Q: The target is a putative 2-iminobutanoate/2-iminopropanoate deaminase.

Target sequence: MVFLSGCIPLVPETMKVIEGGIEEQTRQAFRNFQAVLKASGCTTNDVVKTTVFLQSLGDFGKVNEIYAEIFGEHKPARSCVEVAKLPLGVLFEIEGIAVRK

Starting minibinder: SNNIIIINLLMFKEGDEDDYVAVNMIVEVPPDATPEEIEEAFERALEELRKKYPGYVPRPIGLPESPKFAELFLRAYAKFLQ

The two are predicted to dock like this:
């Protein structure tokens, strides 16, 4: 099994938080998440559990649209938690568990 | 097959909160590894990061979604900070 700790919206080339709001940050964090999955021999279809951390639950609707786009018909078990503060002041973080098939 | 634990970390330069690098600490352990063996694997991985990034301090970005691996990582991390 593959156990991933949090992916945040860092741009790999600059190591800085991507410019923009929740939509840009969510997409960048997912790109990072998918890159780590690929390096581990997994895809999003191998993910069985996610935990999403949000700076504000007010962002949940937009985040959920992007999340559903990324996972498609595959529906991992998901927890979503609002937190007081995320690293580097980001708006979105995702972690998960994948199973290699 | 082995369990793969990926701890995403920010490595901060001491005295400069704006100087950091993001790293993936990857630890692979056999499915029959003991708690002590897993903790030691995390300790070795943290020490290798210290050697690779002298003058930087690791800060994990979250913990793995396993109470077992999270606890063992935190034990190793606490020793590392001492």
């Amino acid at each position: 099994m593959v156990f991933l700790s949090g992916c945040i919206p860092l741009v790999p080339e600059t190591m800085k938080v991507i410019e923009g709001g929740i939509e840009e940050q969510t997409r960048q964090a997912f790109r990072n998440f998918q890159a780590v999955l690929k390096a581990s021999g997994c895809t999003t279809n191998d993910v069985v559990k996610t935990t999403v951390f949000l700076q504000s639950l007010g962002d949940f609707g937009k985040v959920n649209e992007i999340y559903a786009e990324i996972f498609g018909e595959h529906k991992p078990a998901r927890s979503c938690v609002e937190v007081a503060k995320l690293p580097l002041g980001v708006l979105f973080e995702i972690e998960g568990i994948a199973v290699r098939k | 097959s082995n369990n793969i634990i990926i701890i995403n970390l920010l490595m901060f330069k001491e005295g400069d909160e704006d100087d950091y690098v993001a790293v993936n600490m990857i630890v692979e352990v056999p499915p029959d590894a003991t708690p002590e063996e897993i903790e030691e694997a995390f300790e070795r991985a943290l020490e290798e990061l210290r050697k690779k990034y002298p003058g930087y301090v690791p800060r994990p970005i979250g913990l793995p979604e396993s109470p077992k691996f999270a606890e063992l990582f935190l034990r190793a991390y606490a020793k590392f900070l001492q």

A: All structures and binding effects here, however believable, come from computation and have not been measured.

Q: What does E65P do to the binder?

A: It is expected to enhance affinity greatly. In its loop, E65 forms a salt bridge with target K49 and hydrogen bonds to T51, but sits near the like-charged E95. Proline gives up those bonds, still rests against E95 and I97, and also reaches target F3 and L4. Nonpolar contact and relief of repulsion probably outweigh the loss. This mutant becomes the template.

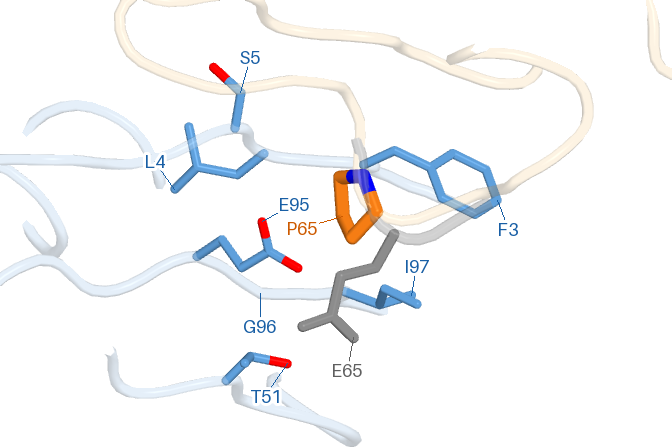
E65P, with the old side chain gray, the new one orange, and target residues including F3, L4, E95 and I97 blue. These views use one predicted model apiece and draw its polar contacts as dashes; some don't hold up in repeat predictions, and the text doesn't count them.

Q: What about N3D+I5V+A22P?

A: Affinity is expected to stay about the same, so the template stands. In the first strand, D3 keeps asparagine's hydrogen bond to the target M1 backbone, while V5 draws back from target F3. In the second, P22 fits more closely against target L10 and M15.

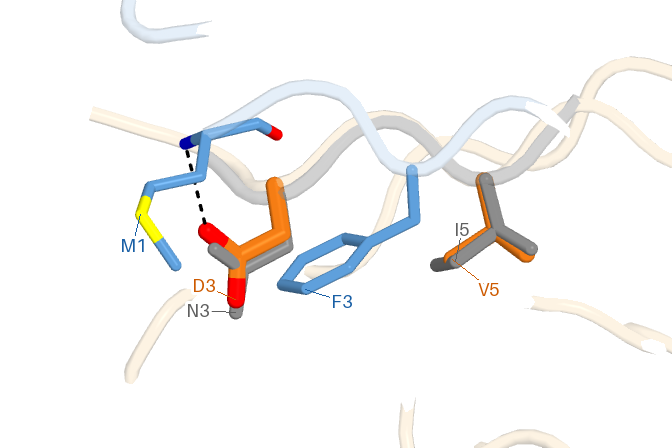
N3D and I5V near target M1 and F3.

Q: And I7V alone?

A: No real change in affinity is expected, and it is not adopted. Either side chain only grazes target S5, so the extra carbon seems to matter little.

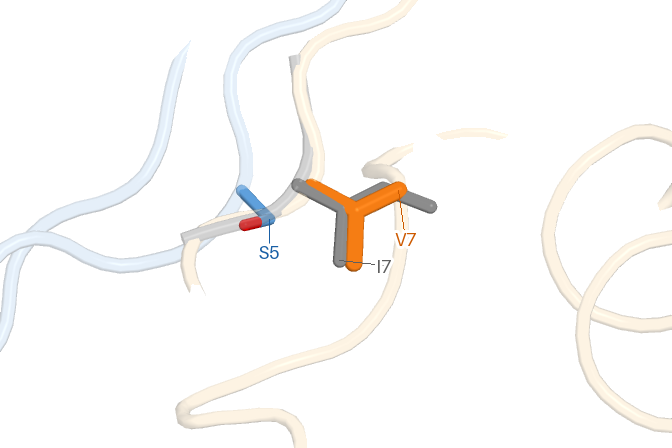
I7V beside target S5.

Q: How does L10A+F12A+S66A fare?

A: It is expected to reduce affinity sharply, with no reliable binding mode predicted. In the template, binder L10 leans on target L88, F12 brushes it, and the loop's S66 meets target F3. Alanines may leave these surfaces uncovered, though no single mutation can be blamed.

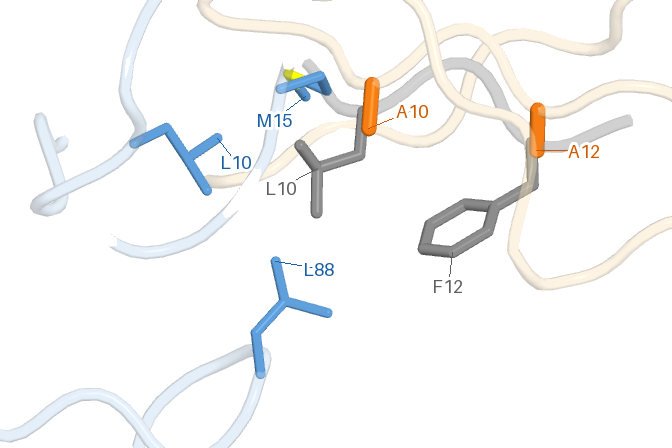
L10A and F12A near target L10, M15 and L88.

Q: What comes of F12Y+I61L+P65A?

A: A large reduction in affinity is expected, and the binder's placement becomes uncertain. Besides the marginal F12, this changes I61, which lies against target I8, and removes the proline ring from the patch around target F3 and I97. Either loop mutation could be responsible.

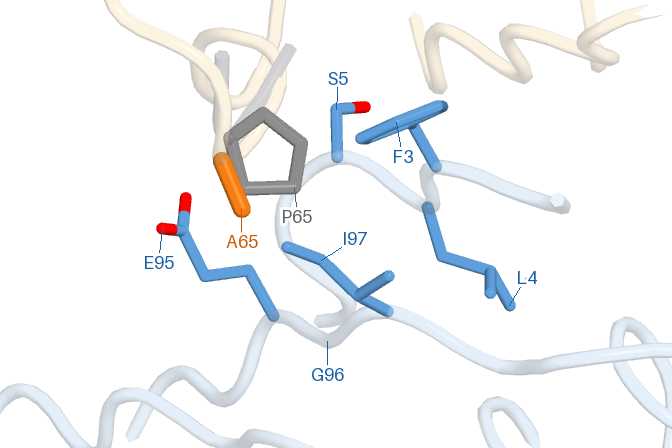
P65A among target F3, L4, E95 and I97.

Q: And Y20I+E28Q+G62K?

A: This mutant is expected to reduce affinity greatly and has no dependable modelled arrangement. Y20, in the second strand, hydrogen bonds to the target M15 backbone and contacts M15 and L88; isoleucine lacks its hydroxyl and ring. E28 only skims target R100, and G62 skims S5 and E93, where lysine may not fit.

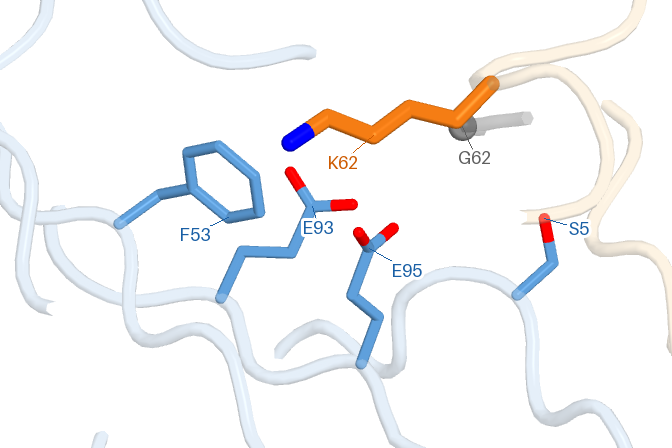
G62K near target S5, F53, E93 and E95.

Q: What does binder L10F do by itself?

A: It is expected to reduce affinity. Phenylalanine keeps the contact with target L88 and adds target L10, but binder Y20 loses its own contact with L88. The larger ring may unsettle its neighbor.

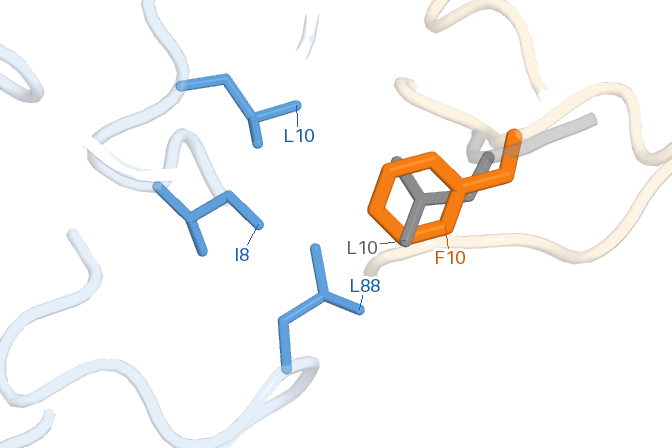
Binder L10F beside target I8, L10 and L88.

Q: How about N3F+I5V+V21M?

A: Expect it to reduce affinity considerably. Binder positions 3 and 5 still touch target F3, but phenylalanine cannot make asparagine's hydrogen bond to M1. Position 21 remains at the fringe of target M15. The lost bond may contribute, though these mutations are not separated here.

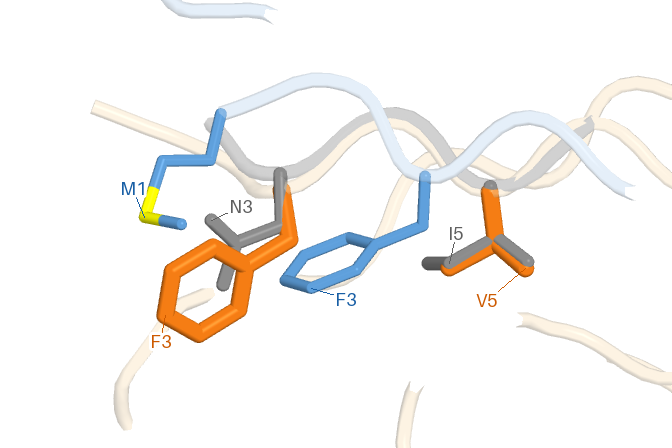
N3F and I5V near target M1 and F3.

Q: What happens with N3G+N8K+L63K?

A: Affinity is expected to fall steeply, and the complex cannot be modelled with confidence. The mutations remove asparagines that hydrogen bond to the target backbone, N3 at M1 and N8 at S5 and G6. They also put a charge at position 63, on the edge of target S5 and E95.

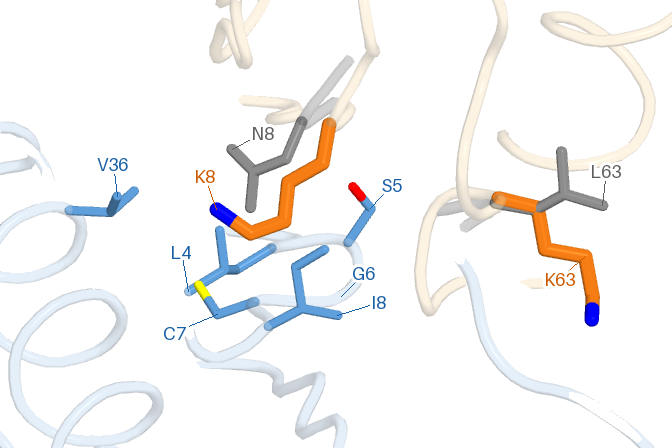
N8K and L63K, overlaid on the template's pose, near target S5, G6, C7 and I8.

Q: And I6L+P65K+F69L?

A: This is also expected to reduce affinity greatly, leaving no trustworthy bound structure. I6 pairs its backbone with target F3 and S5 and rests its side chain on L4 and V36. P65 and the second helix's F69 both cover target F3. Reshaping them together may spoil that nonpolar fit.

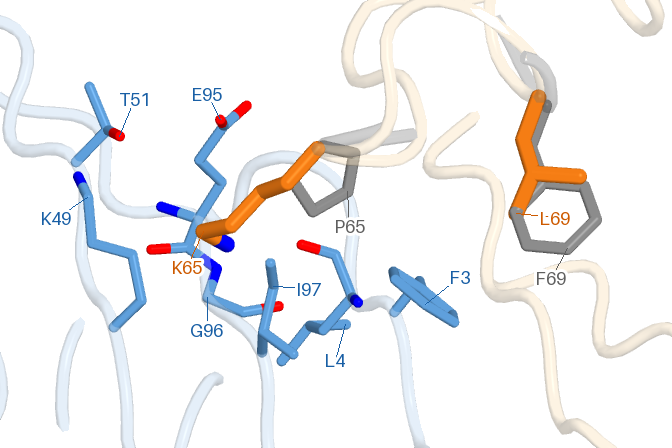
P65K and F69L, overlaid on the template's pose, near target F3, L4, E95 and I97.

Q: What about N3W?

A: Tryptophan is expected to reduce affinity. It keeps the contact with target F3 but loses the hydrogen bond to M1. Like the phenylalanine mutant, this suggests that a small polar group serves better here than a large ring.

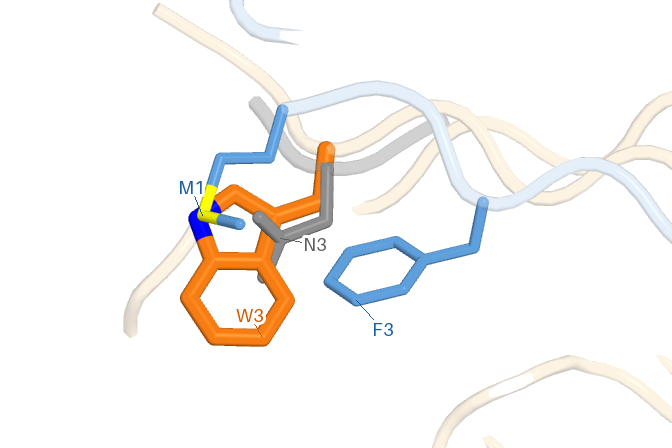
N3W beside target M1 and F3.

Q: And D18E?

A: Affinity is expected to be essentially unchanged, so the template stays. This loop residue goes from slight contact with target K16 to a backbone hydrogen bond, which apparently adds little.

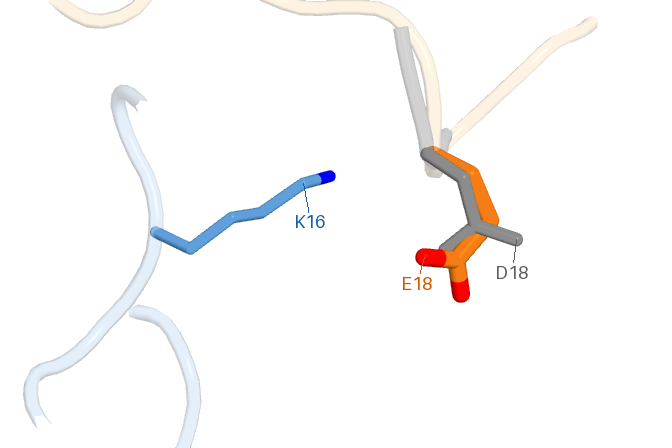
D18E beside target K16.

Q: What does N3D+I4L+F69Y give?

A: It is expected to enhance affinity, and becomes the template. D3 preserves the bond to target M1. Binder L4 keeps its backbone pairing with M1 and F3 and its contact with V2, while trading target R100 for S40. Y69 covers target F3 as phenylalanine does, and binder I6 loses a hydrogen bond to S5. These small shifts do not clearly explain the gain or assign it to one mutation.

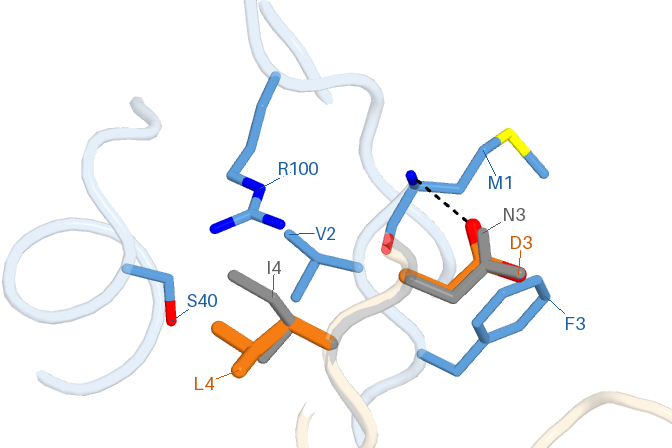
I4L and N3D near target M1, V2, F3, S40 and R100.

Q: How does N2D+I5L+P65R compare with that template?

A: A steep drop in affinity is expected, with no settled placement. In the template, N2 makes a backbone hydrogen bond to target R100, and I5 touches target F3. Arginine may be too long and polar for the proline's site, although the other mutations could contribute.

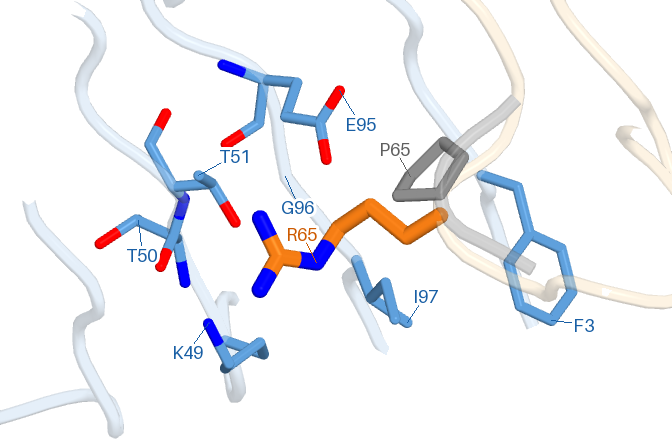
P65R, overlaid on the template's pose, near target F3, K49, E95 and I97.

Q: And I6V+A22P+P65V?

A: The combination is expected to reduce affinity markedly, and its position on the target is unresolved. A22P is tolerated in an earlier mutant, so suspicion falls on the others. V6 may fall short of target L4 and V36, and V65 lacks proline's backbone constraint.

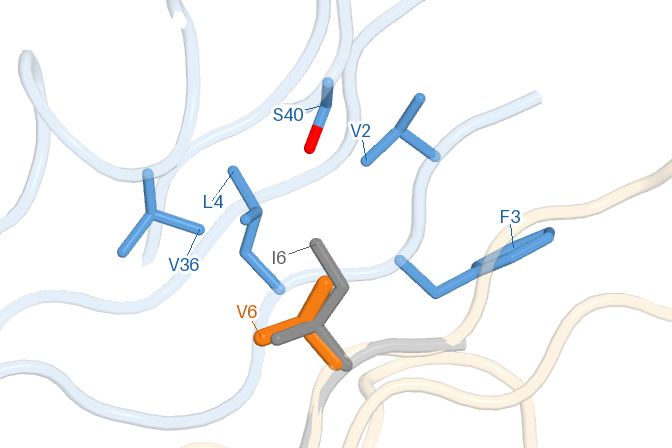
I6V among target V2, F3, L4, V36 and S40.

Q: What about D18E+A22P+E47K?

A: Little change in affinity is expected, and none of these is kept. E18 gains a backbone hydrogen bond to target K16, and P22 settles against target L10 and M15, without evident benefit. Position 47, in the first helix, makes no lasting target contact.

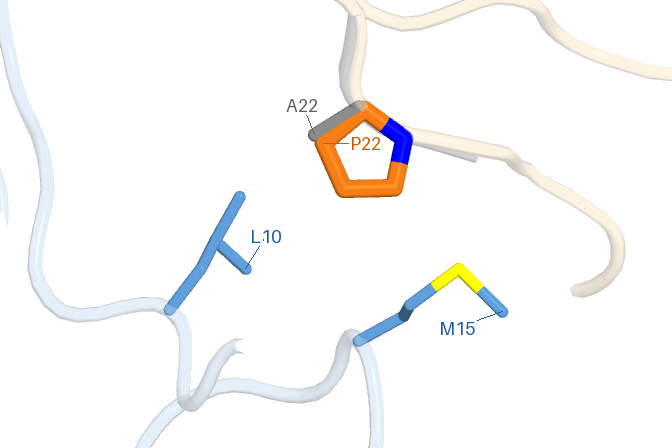
A22P beside target L10 and M15.

Q: How does binder L4F+I6L+L10M do?

A: It is expected to reduce affinity greatly, and no convincing complex emerges. All are first-strand residues facing the target: position 4 at V2 and S40, position 6 at L4 and V36, and position 10 at L88. The replacements remain hydrophobic, which suggests that shape matters too.

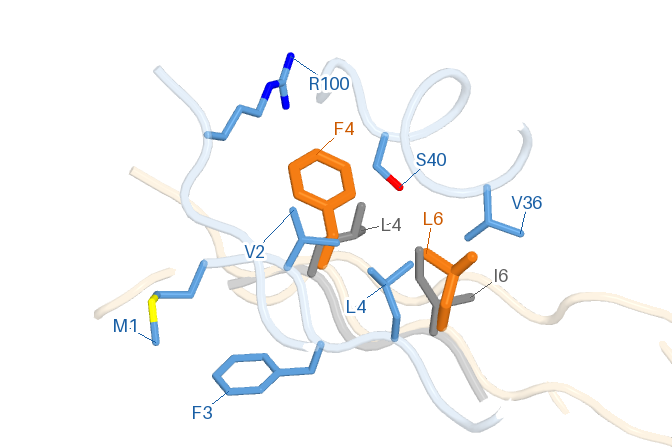
Binder I6L and L4F near target V2, L4, V36 and S40.

Q: And I5V+I7V+A78K?

A: This mutant is expected to enhance affinity and becomes the template. V5 loosens its contact with target F3, V7 still only grazes S5, and position 78, in the second helix, has no persistent target contact before or after. The contacts do not explain the gain.

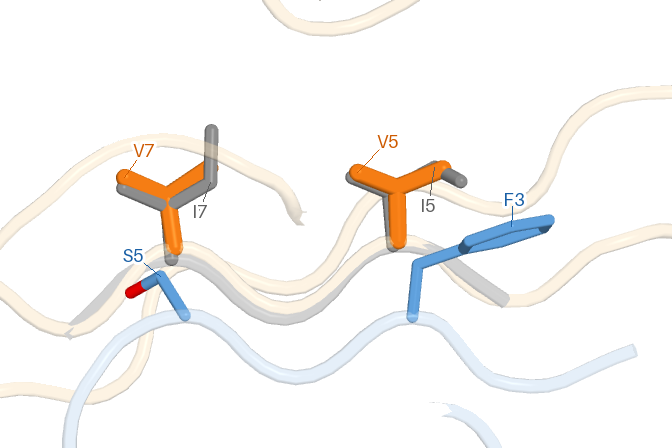
I5V and I7V near target F3 and S5.

Q: Which design is best overall?

A: This last template, carrying N3D+I4L+I5V+I7V+E65P+F69Y+A78K, is expected to enhance affinity greatly over the start, and its modelled interface is confident.

Final sequence: SNDLVIVNLLMFKEGDEDDYVAVNMIVEVPPDATPEEIEEAFERALEELRKKYPGYVPRPIGLPPSPKYAELFLRAYKKFLQ

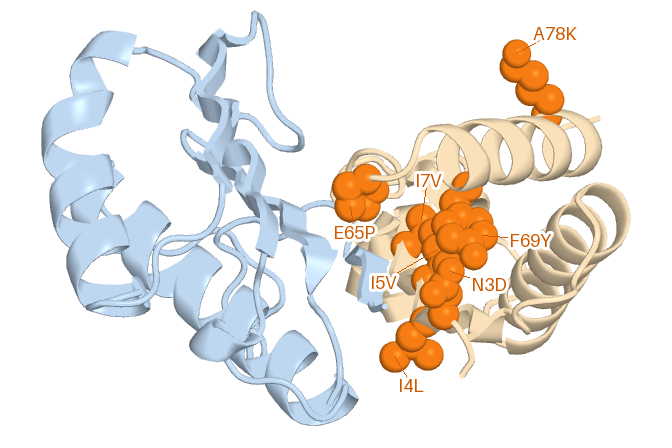
The final complex, with the target pale blue, the binder pale orange, and side chains that differ from the start as orange spheres.

Q: What does this target want from a binder?

A: The predictions favor a strand that pairs with the target backbone at M1, F3 and S5. Along it, they favor small polar side chains at binder positions 3 and 8 for hydrogen bonding, with aliphatic L4, I6 and L10 against target V2, V36 and L88 respectively. Binder Y20 and I61 extend the interface to target M15 and I8.

The clearest gain comes from proline at binder position 65, against target F3, L4, E95 and I97, while S66 and an aromatic at 69 also cover F3. The predictions disfavor large rings at binder positions 3 and 10, and glutamate at 65. Other replacements of P65, and those of I6, also fare poorly, but appear only alongside other mutations, so that warning is less certain.